User: A tryptophan on one of the target's helices stands out at this site on aminodeoxyfutalosine deaminase from Bacillota, and a 64-residue minibinder is modelled against it.

Target sequence: MGDKWSEAFIKALKDGDTERVKQIPKADLHNHFVLGGSRAFIRERKGLVIPALEGILESMQEMDRWNQEYIGKYFESGEGRRFLIEAAFVQAREDGVTVLEIGEDVWGLGQYFGHDVNGLTEAFLSARDQYAPDLELRLVIGLSRHCPVKWLLEQLEPFWGRPEFYSIDLYGDEMAQPIENFVPVYRKAEENHLVRKAHIGEWGTAEDIRTGVELLHLDEVQHGIAAVNSKEVMQYLAERRIRLNITPTSNRKLGRVSSYEEHPIKTLYREGIEVTINSDDVLMFDSDVSKEYQRLYDHGTLLAEELDEIRVCGLRPVG

Starting binder: MEELKKLYEKFKRELLAAFLEEADKADDGKESEKLFKEYMKQSKELFQEFMEALEEIEEEEEEE

Modelled complex:
């Protein structure tokens, strides 16, 4: 059931040995490179001190304010994006992440990489080779939910069939467009053997999750925590083995959950749903995957043995 | 303050809806890209206007 690191991981959590937790292999399957970088690396290389988001957000506008002030202001260029990619690999290495799913938004290809898919993949692969050479990179094609599907299909043509890409993921404002609009994109992704992921159930409902899984033929859901509100949806997810890539501190800081102790991951895991623990936005939330595990243990949300099972789950490929 | 946030959300959704409608009419990727860049610019401007208005309200409430 575990792996060769399981006993050490469980002991490290119980001892509160955070440095040891960072040394034990784990996956990060839900993150955003723009916000996923090492704070120390950014300070050292650019002289910038990026503050964490304080307190609990009461609105999405506060997140947008933080993003514009501390990231957009300094890194809105091709060179800036490439630096943030490097910072993300430094962070992953420091956190003991050995499997990282990460990628750029399709609209960023035109904005920052001159519509050059080779240049985009080279930026990620070279950063991995330089800063985290032993890390398994699973490159993600990122889709923003506000993008028109007709436009996305045109932009995606040079992506199809390329072996560098592992998965496709839909993110952004869950309310920007109906999820059914993206069916044609996800059919092409399925034809090209990509793992299919989408952000659903962070702000929306349990039924939104089921609808998205059914319409887009999803393998995984980013977040999916609203499933806790429907036994039928939880059963559906467990039966279909749909994996939920959860980010506890993000959920807490964005006000989606009231506490770590009562985080829905506890119920979702115990209802037999495959779950993983991930970072989301390292810089904004001042967190990393190792901290997420330790926090859930320290707050009594899950047993150390359960957290180890979740760690091992995240290291397994889907599909 | 709550009224301002609701107004911003309304304008944000209206801006997106208008963009999606225009993008649906676009005949090629070059026009779609131009529309997307314009949407991004207008979205940033709308957010900046919201932030300026929010700061003015916060200053007035402190003076009271």
């Amino acid at each position: 059931m575990g792996d060769k690191w399981s006993e050490a991981f469980i002991k490290a959590l119980k001892d509160g040995d955070t440095e040891r937790v960072k040394q034990i292999p784990k996956a990060d399957l839900h993150n955003h490179f723009v916000l996923g970088g090492s704070r120390a690396f950014i300070r050292e290389r650019k002289g910038l001190v990026i503050p964490a988001l304080e307190g609990i957000l009461e609105s999405m506008q506060e997140m947008d304010r933080w993003n514009q002030e501390y990231i957009g202001k300094y890194f809105e260029s091709g060179e800036g994006r490439r630096f943030l990619i490097e910072a993300a690999f430094v962070q992953a290495r420091e956190d003991g992440v050995t499997v990282l799913e990460i990628g750029e938004d399709v609209w960023g290809l035109g904005q920052y990489f001159g519509h050059d898919v080779n240049g985009l993949t080279e930026a990620f692969l070279s950063a991995r080779d330089q800063y985290a050479p032993d890390l398994e990179l699973r490159l993600v094609i990122g889709l923003s939910r506000h993008c028109p599907v007709k436009w996305l299909l045109e932009q995606l043509e040079p992506f199809w069939g390329r072996p560098e890409f592992y998965s496709i993921d839909l993110y952004g404002d869950e309310m920007a467009q109906p999820i059914e609009n993206f069916v044609p994109v996800y059919r092409k992704a399925e034809e090209n053997h990509l793992v299919r992921k989408a952000h659903i159930g962070e702000w929306g409902t349990a039924e939104d999750i089921r609808t998205g899984v059914e319409l887009l033929h999803l393998d995984e859901v980013q977040h999916g925590i609203a499933a806790v509100n429907s036994k039928e949806v939880m059963q559906y997810l467990a039966e279909r083995r749909i994996r939920l890539n959860i980010t506890p501190t993000s959920n807490r800081k964005l006000g989606r959950v009231s506490s770590y102790e009562e985080h829905p991951i506890k119920t979702l895991y115990r209802e037999g749903i495959e779950v993983t623990i991930n970072s989301d936005d390292v810089l904004m939330f001042d967190s990393d995957v190792s901290k997420e595990y330790q926090r859930l243990y320290d707050h009594g949300t899950l047993l150390a043995e359960e957290l180890d099972e979740i760690r091992v789950c995240g290291l397994r490929p889907v599909g | 303050m709550e009224e301002l946030k609701k107004l911003y959300e309304k304008f944000k959704r209206e801006l997106l809806a208008a963009f999606l409608e225009e993008a649906d009419k676009a005949d090629d990727g070059k026009e779609s890209e131009k529309l997307f860049k314009e949407y991004m610019k207008q979205s940033k401007e709308l957010f900046q206007e919201f932030m300026e208005a929010l700061e003015e309200i916060e200053e007035e409430e402190e003076e009271e």

How should I judge mutations in this binder?

Expert: Compare each variant with the reference, the best design so far, which is initially the starting binder. Every structure and outcome here is a computed prediction, with nothing measured at the bench.

User: The binder's Y39, in helix 2, rests against target H146. What does Y39W do?

Expert: It ranks about level with the reference, so tyrosine stays. Tryptophan also lies against H146, which suggests that either aromatic ring serves and the larger one adds little.

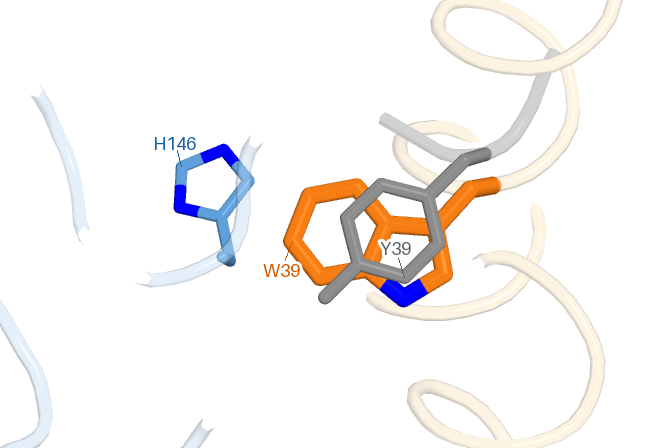
Y39W beside target H146, with the old side chain in gray, the new one in orange and target residues in blue. Throughout, dashed lines are the polar contacts of just the one model drawn; a bond that most other predictions lack is treated as absent in the text.

User: G29, early in binder helix 2, only grazes target E154. How about G29Y?

Expert: That variant ranks lower and is set aside. It has no reliable predicted placement on the target, so its contacts cannot be read. A bulky ring may not fit where glycine lets the helix approach closely.

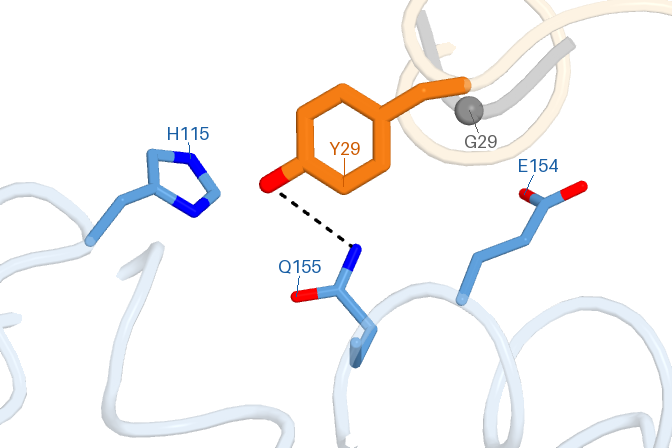
The G29Y site with target H115, E154 and Q155.

User: Binder E33, in helix 2, hydrogen-bonds to that tryptophan, target W151. What happens with E33Q?

Expert: The design ranks lower, and E33 remains. The binder's position becomes uncertain. Glutamine has nearly the shape of glutamate but is neutral, so the negative charge may matter here.

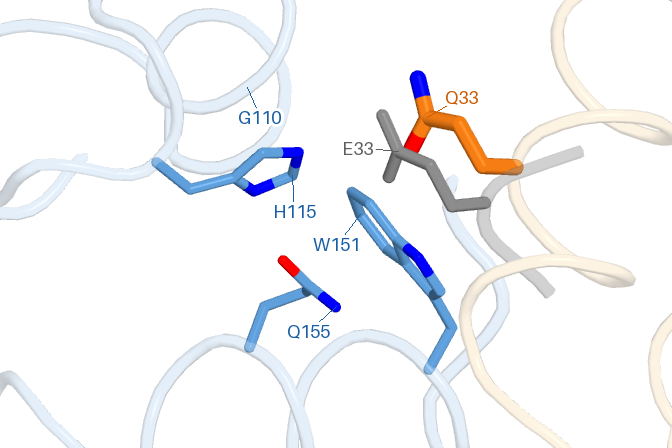
E33Q among target G110, H115, W151 and Q155.

User: In helix 1, binder E9 makes a hydrogen bond with target Q61. What if E9D shortens it?

Expert: The ranking hardly moves, and the reference is unchanged. Aspartate still bonds to Q61, so this contact appears to tolerate either length.

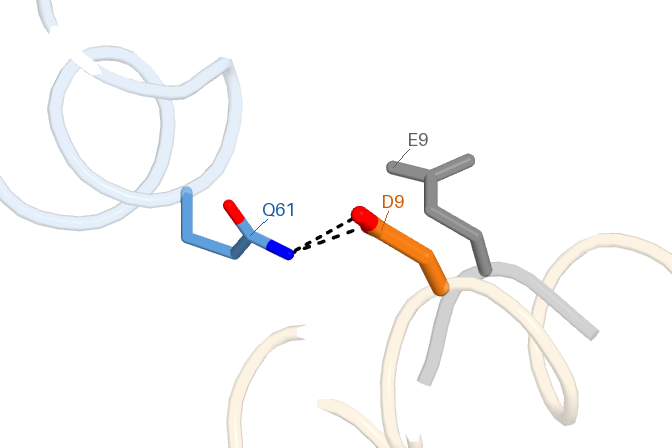
E9D next to target Q61.

User: E55D is the same swap late in helix 2, where the glutamate just brushes target R65. How does it fare?

Expert: It ranks about the same and is not kept. The aspartate forms a salt bridge with R65, yet brings no gain. Perhaps water competes for this peripheral pair, as it often does for surface charges.

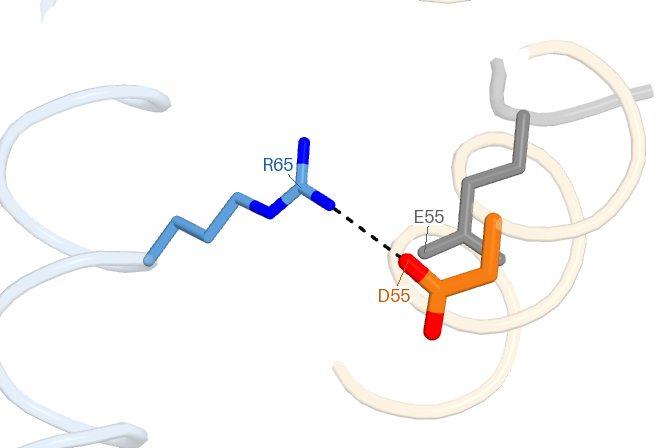
E55D and target R65.

User: Its binder neighbour L54 also has only marginal contact with target R65. And L54V?

Expert: The two designs rank alike, so leucine stays. Valine is equally marginal against R65, and the position probably contributes little to the interface.

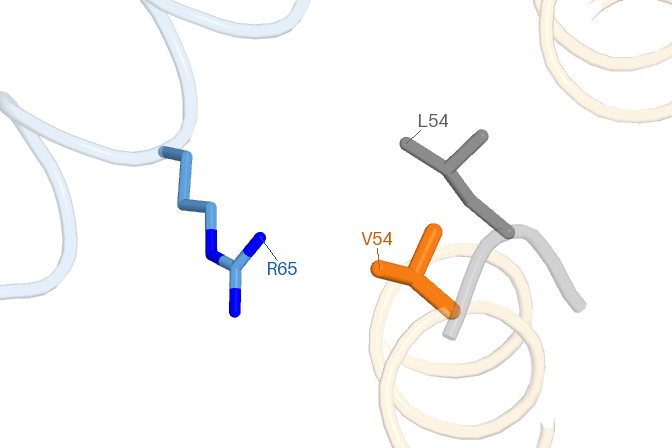
L54V near target R65.

User: Back at binder E33, with its hydrogen bond to target W151, what does E33K do?

Expert: This one ranks far lower and is dropped. No dependable complex is predicted. Removing the charge hurts and reversing it hurts more, which points to a preference for an acid. Lysine also cannot accept a hydrogen bond from the tryptophan's ring NH.

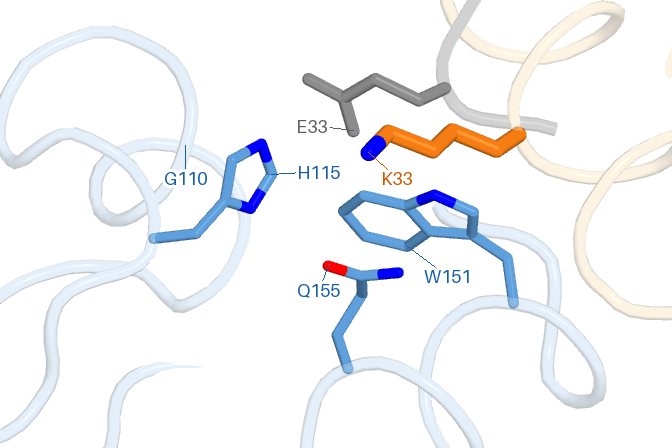
E33K with target G110, H115, W151 and Q155.

User: Binder Y8, in helix 1, leans on target Q61. What comes of removing its hydroxyl with Y8F?

Expert: There is no real change in rank, and Y8 is retained. Phenylalanine meets Q61 too, so the hydroxyl seems dispensable.

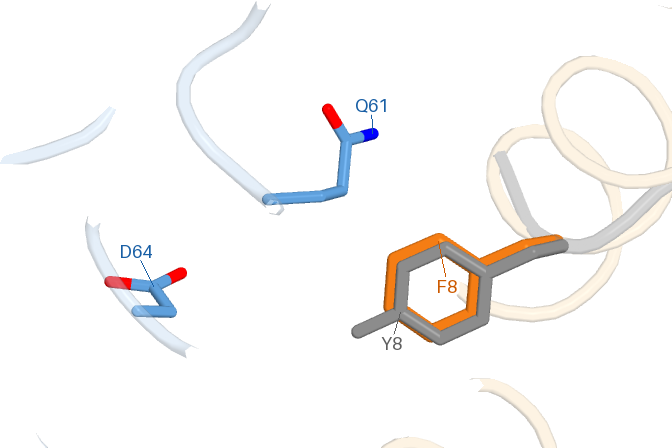
Y8F alongside target Q61 and D64.

User: Further along helix 1, binder F19 sits against target P148, a loop proline. How does F19L compare?

Expert: It ranks higher and becomes the reference. Leucine touches the same proline, so the contacts alone do not explain the gain. A smaller, branched side chain may fit more comfortably against the proline ring.

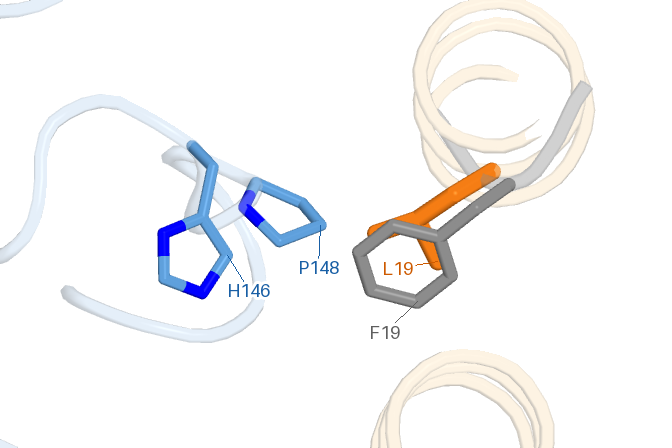
F19L by target H146 and P148.

User: With L19 in place, consider S32R in helix 2. The serine touches target W151.

Expert: The variant ranks higher, so R32 joins L19 in the reference. Arginine lies along target K150 and W151 and forms a salt bridge with target E154. Elsewhere, binder D24 gains a salt bridge to K150, while binder G29 loses a backbone hydrogen bond to E154. Arginine probably suits this spot because its long stem supplies packing while its charged tip reaches the acid.

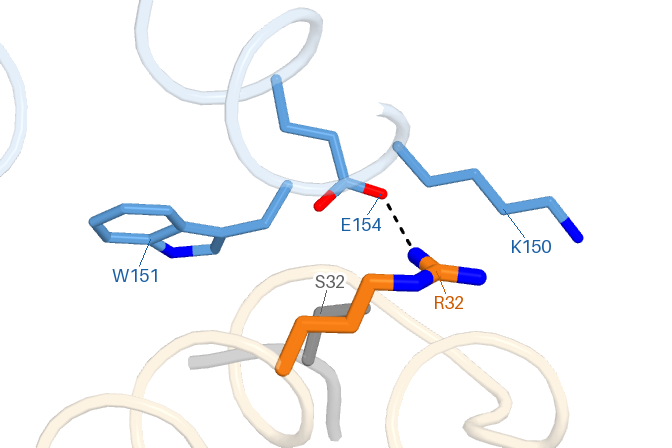
S32R with target K150, W151 and E154.

User: Suppose R32M replaces that arginine, which contacts target K150 and W151 and pairs with E154?

Expert: Methionine ranks lower, and arginine is kept. Packing against K150 and W151 survives, but the bridge to E154 goes. Binder D24 also loses its bridge to K150, although binder A26 picks up a backbone hydrogen bond to that lysine. The likely lesson is that length alone is insufficient and the charge pairs matter.

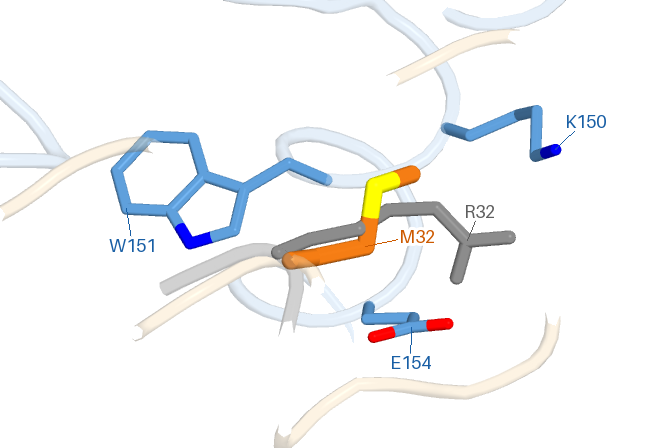
R32M beside target K150, W151 and E154.

User: In the current reference, binder E33 hydrogen-bonds to target H115 and rests against W151. What about E33D?

Expert: Aspartate ranks higher, making F19L/S32R/E33D the reference. It hydrogen-bonds to target W151 in place of H115. Unlike glutamine and lysine, it preserves the negative charge, and its shorter reach may position the carboxylate better for the tryptophan now that binder R32 is next door.

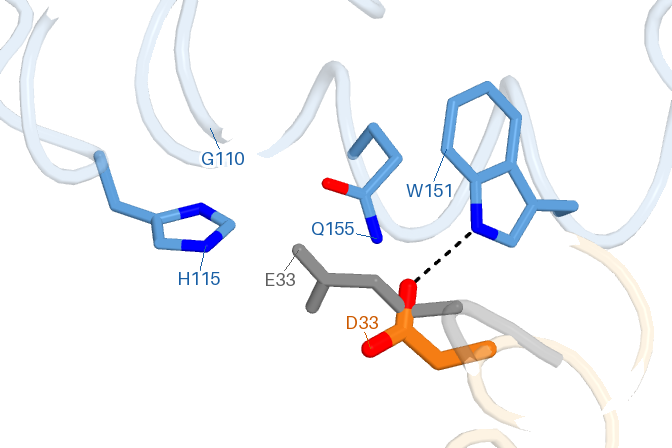
E33D amid target G110, H115, W151 and Q155.

User: Binder L16, in helix 1, nestles against target H146 and A176. Where does L16M land?

Expert: Lower than the reference, so leucine holds its place. Methionine keeps the H146 contact but loses A176. Leucine's branched end may be what lets it touch both target loops at once.

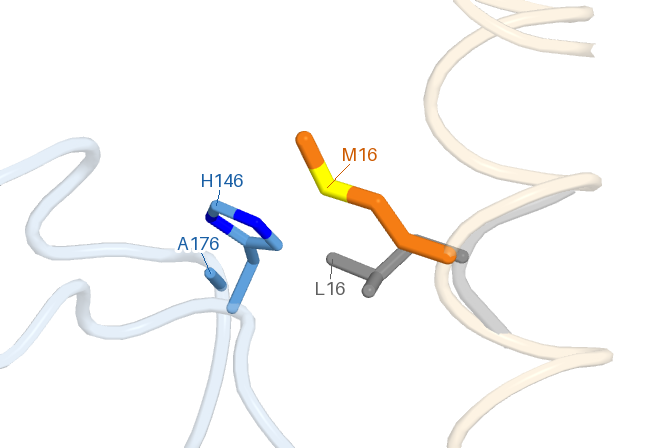
L16M with target H146 and A176.

User: Returning to binder Y8 and its packing against target Q61, what is the effect of Y8E?

Expert: The design ranks far lower, and the mutation is discarded. The prediction gives no trustworthy arrangement of the two proteins. Since phenylalanine is tolerated, losing the ring is a plausible cause, though the added charge could also contribute.

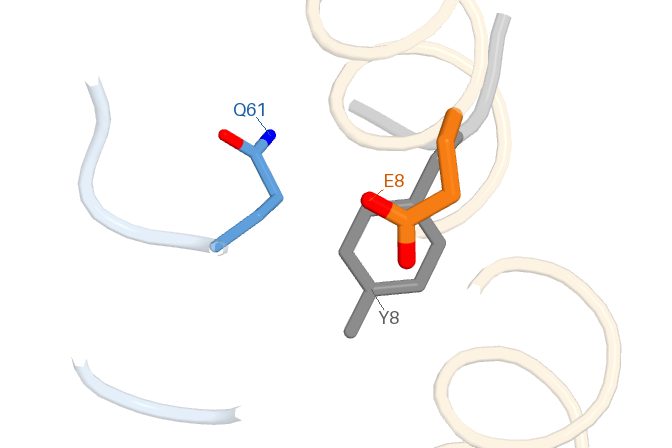
Y8E near target Q61, with the variant superimposed on the reference's pose.

User: Binder Q48, in helix 2, makes glancing contact with target Q68. What does Q48N change?

Expert: Its rank is essentially the same, and it is not adopted. The shorter asparagine has no consistent contact with the target, suggesting that the original touch counts for little.

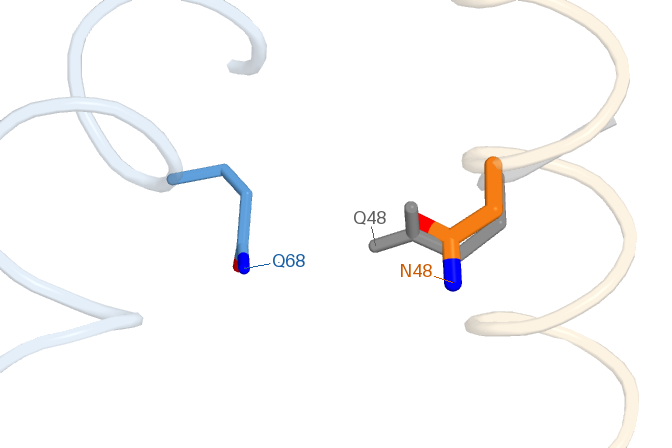
Q48N and target Q68.

User: A turn further on, binder M51 lies against target R65. How about M51L?

Expert: It ranks on a par with the reference, which keeps M51. Leucine contacts R65 as well, and presumably either nonpolar side chain can cover the arginine's stem.

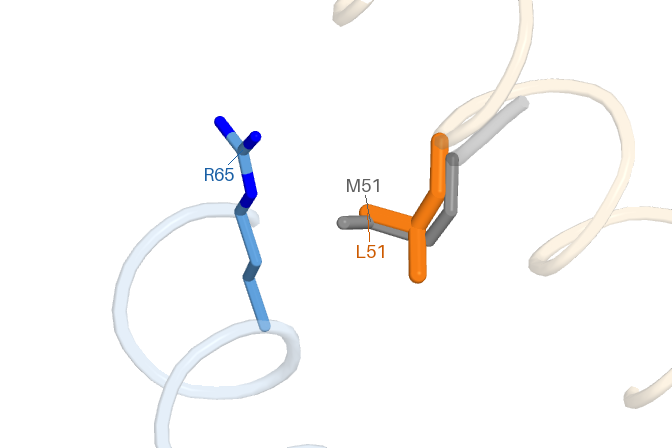
M51L next to target R65.

User: What happens with Y39E, at the binder tyrosine that rests on target H146?

Expert: That ranks far lower, so Y39 stays. The binder can no longer be placed with confidence. With tyrosine and tryptophan about equal, the histidine seems to favor a broad ring as its partner, and a flexible acid is apparently a poor substitute.

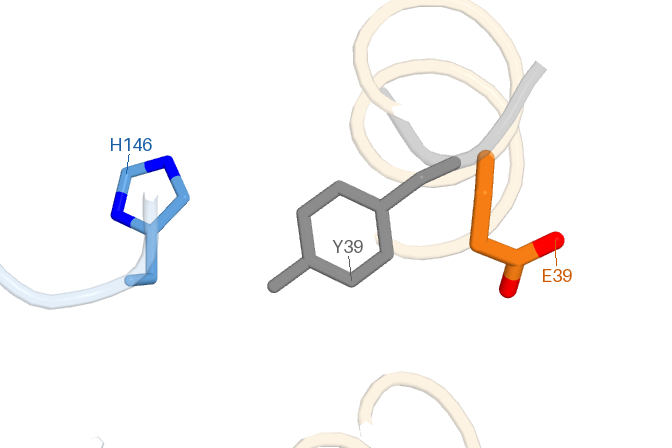
Y39E beside target H146, with the variant overlaid on the reference's pose.

User: Which design comes out best overall?

Expert: The one carrying F19L/S32R/E33D. It ranks far higher than the starting binder, and its interface is predicted with confidence.

Final binder: MEELKKLYEKFKRELLAALLEEADKADDGKERDKLFKEYMKQSKELFQEFMEALEEIEEEEEEE

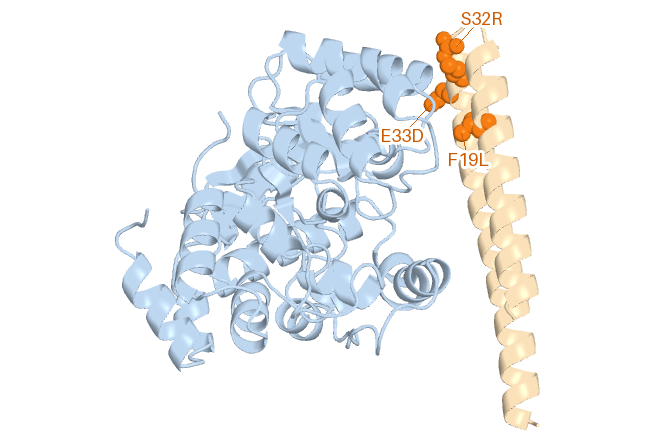
The whole final complex, with the target in pale blue, the binder in pale orange and the side chains of F19L/S32R/E33D as orange spheres.

User: So what does this target want from a binder?

Expert: Around target W151, the predictions favor particular charges. Binder position 32 does best with arginine, which packs along target K150 and W151 and pairs with E154. Position 33 prefers an acid, with aspartate ahead of glutamate when R32 is present.

Against the target loops bearing H146, P148 and A176, the predictions favor leucine at binder positions 16 and 19. They also favor aromatic rings at binder position 8, facing target Q61, and position 39, facing target H146, with some freedom in which ring is used.

Other modelled contacts are untested by mutation. Binder F36 sits among target W107, C147, P148 and W151, and binder L20, A23, M40, F47 and F50 add packing. Binder D24, K44 and E58 form salt bridges with target K150, E76 and R65, respectively.

Conservative swaps at binder positions 9, 48, 51, 54 and 55 make little difference, even when one adds a salt bridge. For predicted binding, the changes to avoid in the binder are glutamate in place of the ring at 8 or 39, a neutralized or reversed charge at 33, methionine at 16 or 32, and a bulky residue such as tyrosine at 29.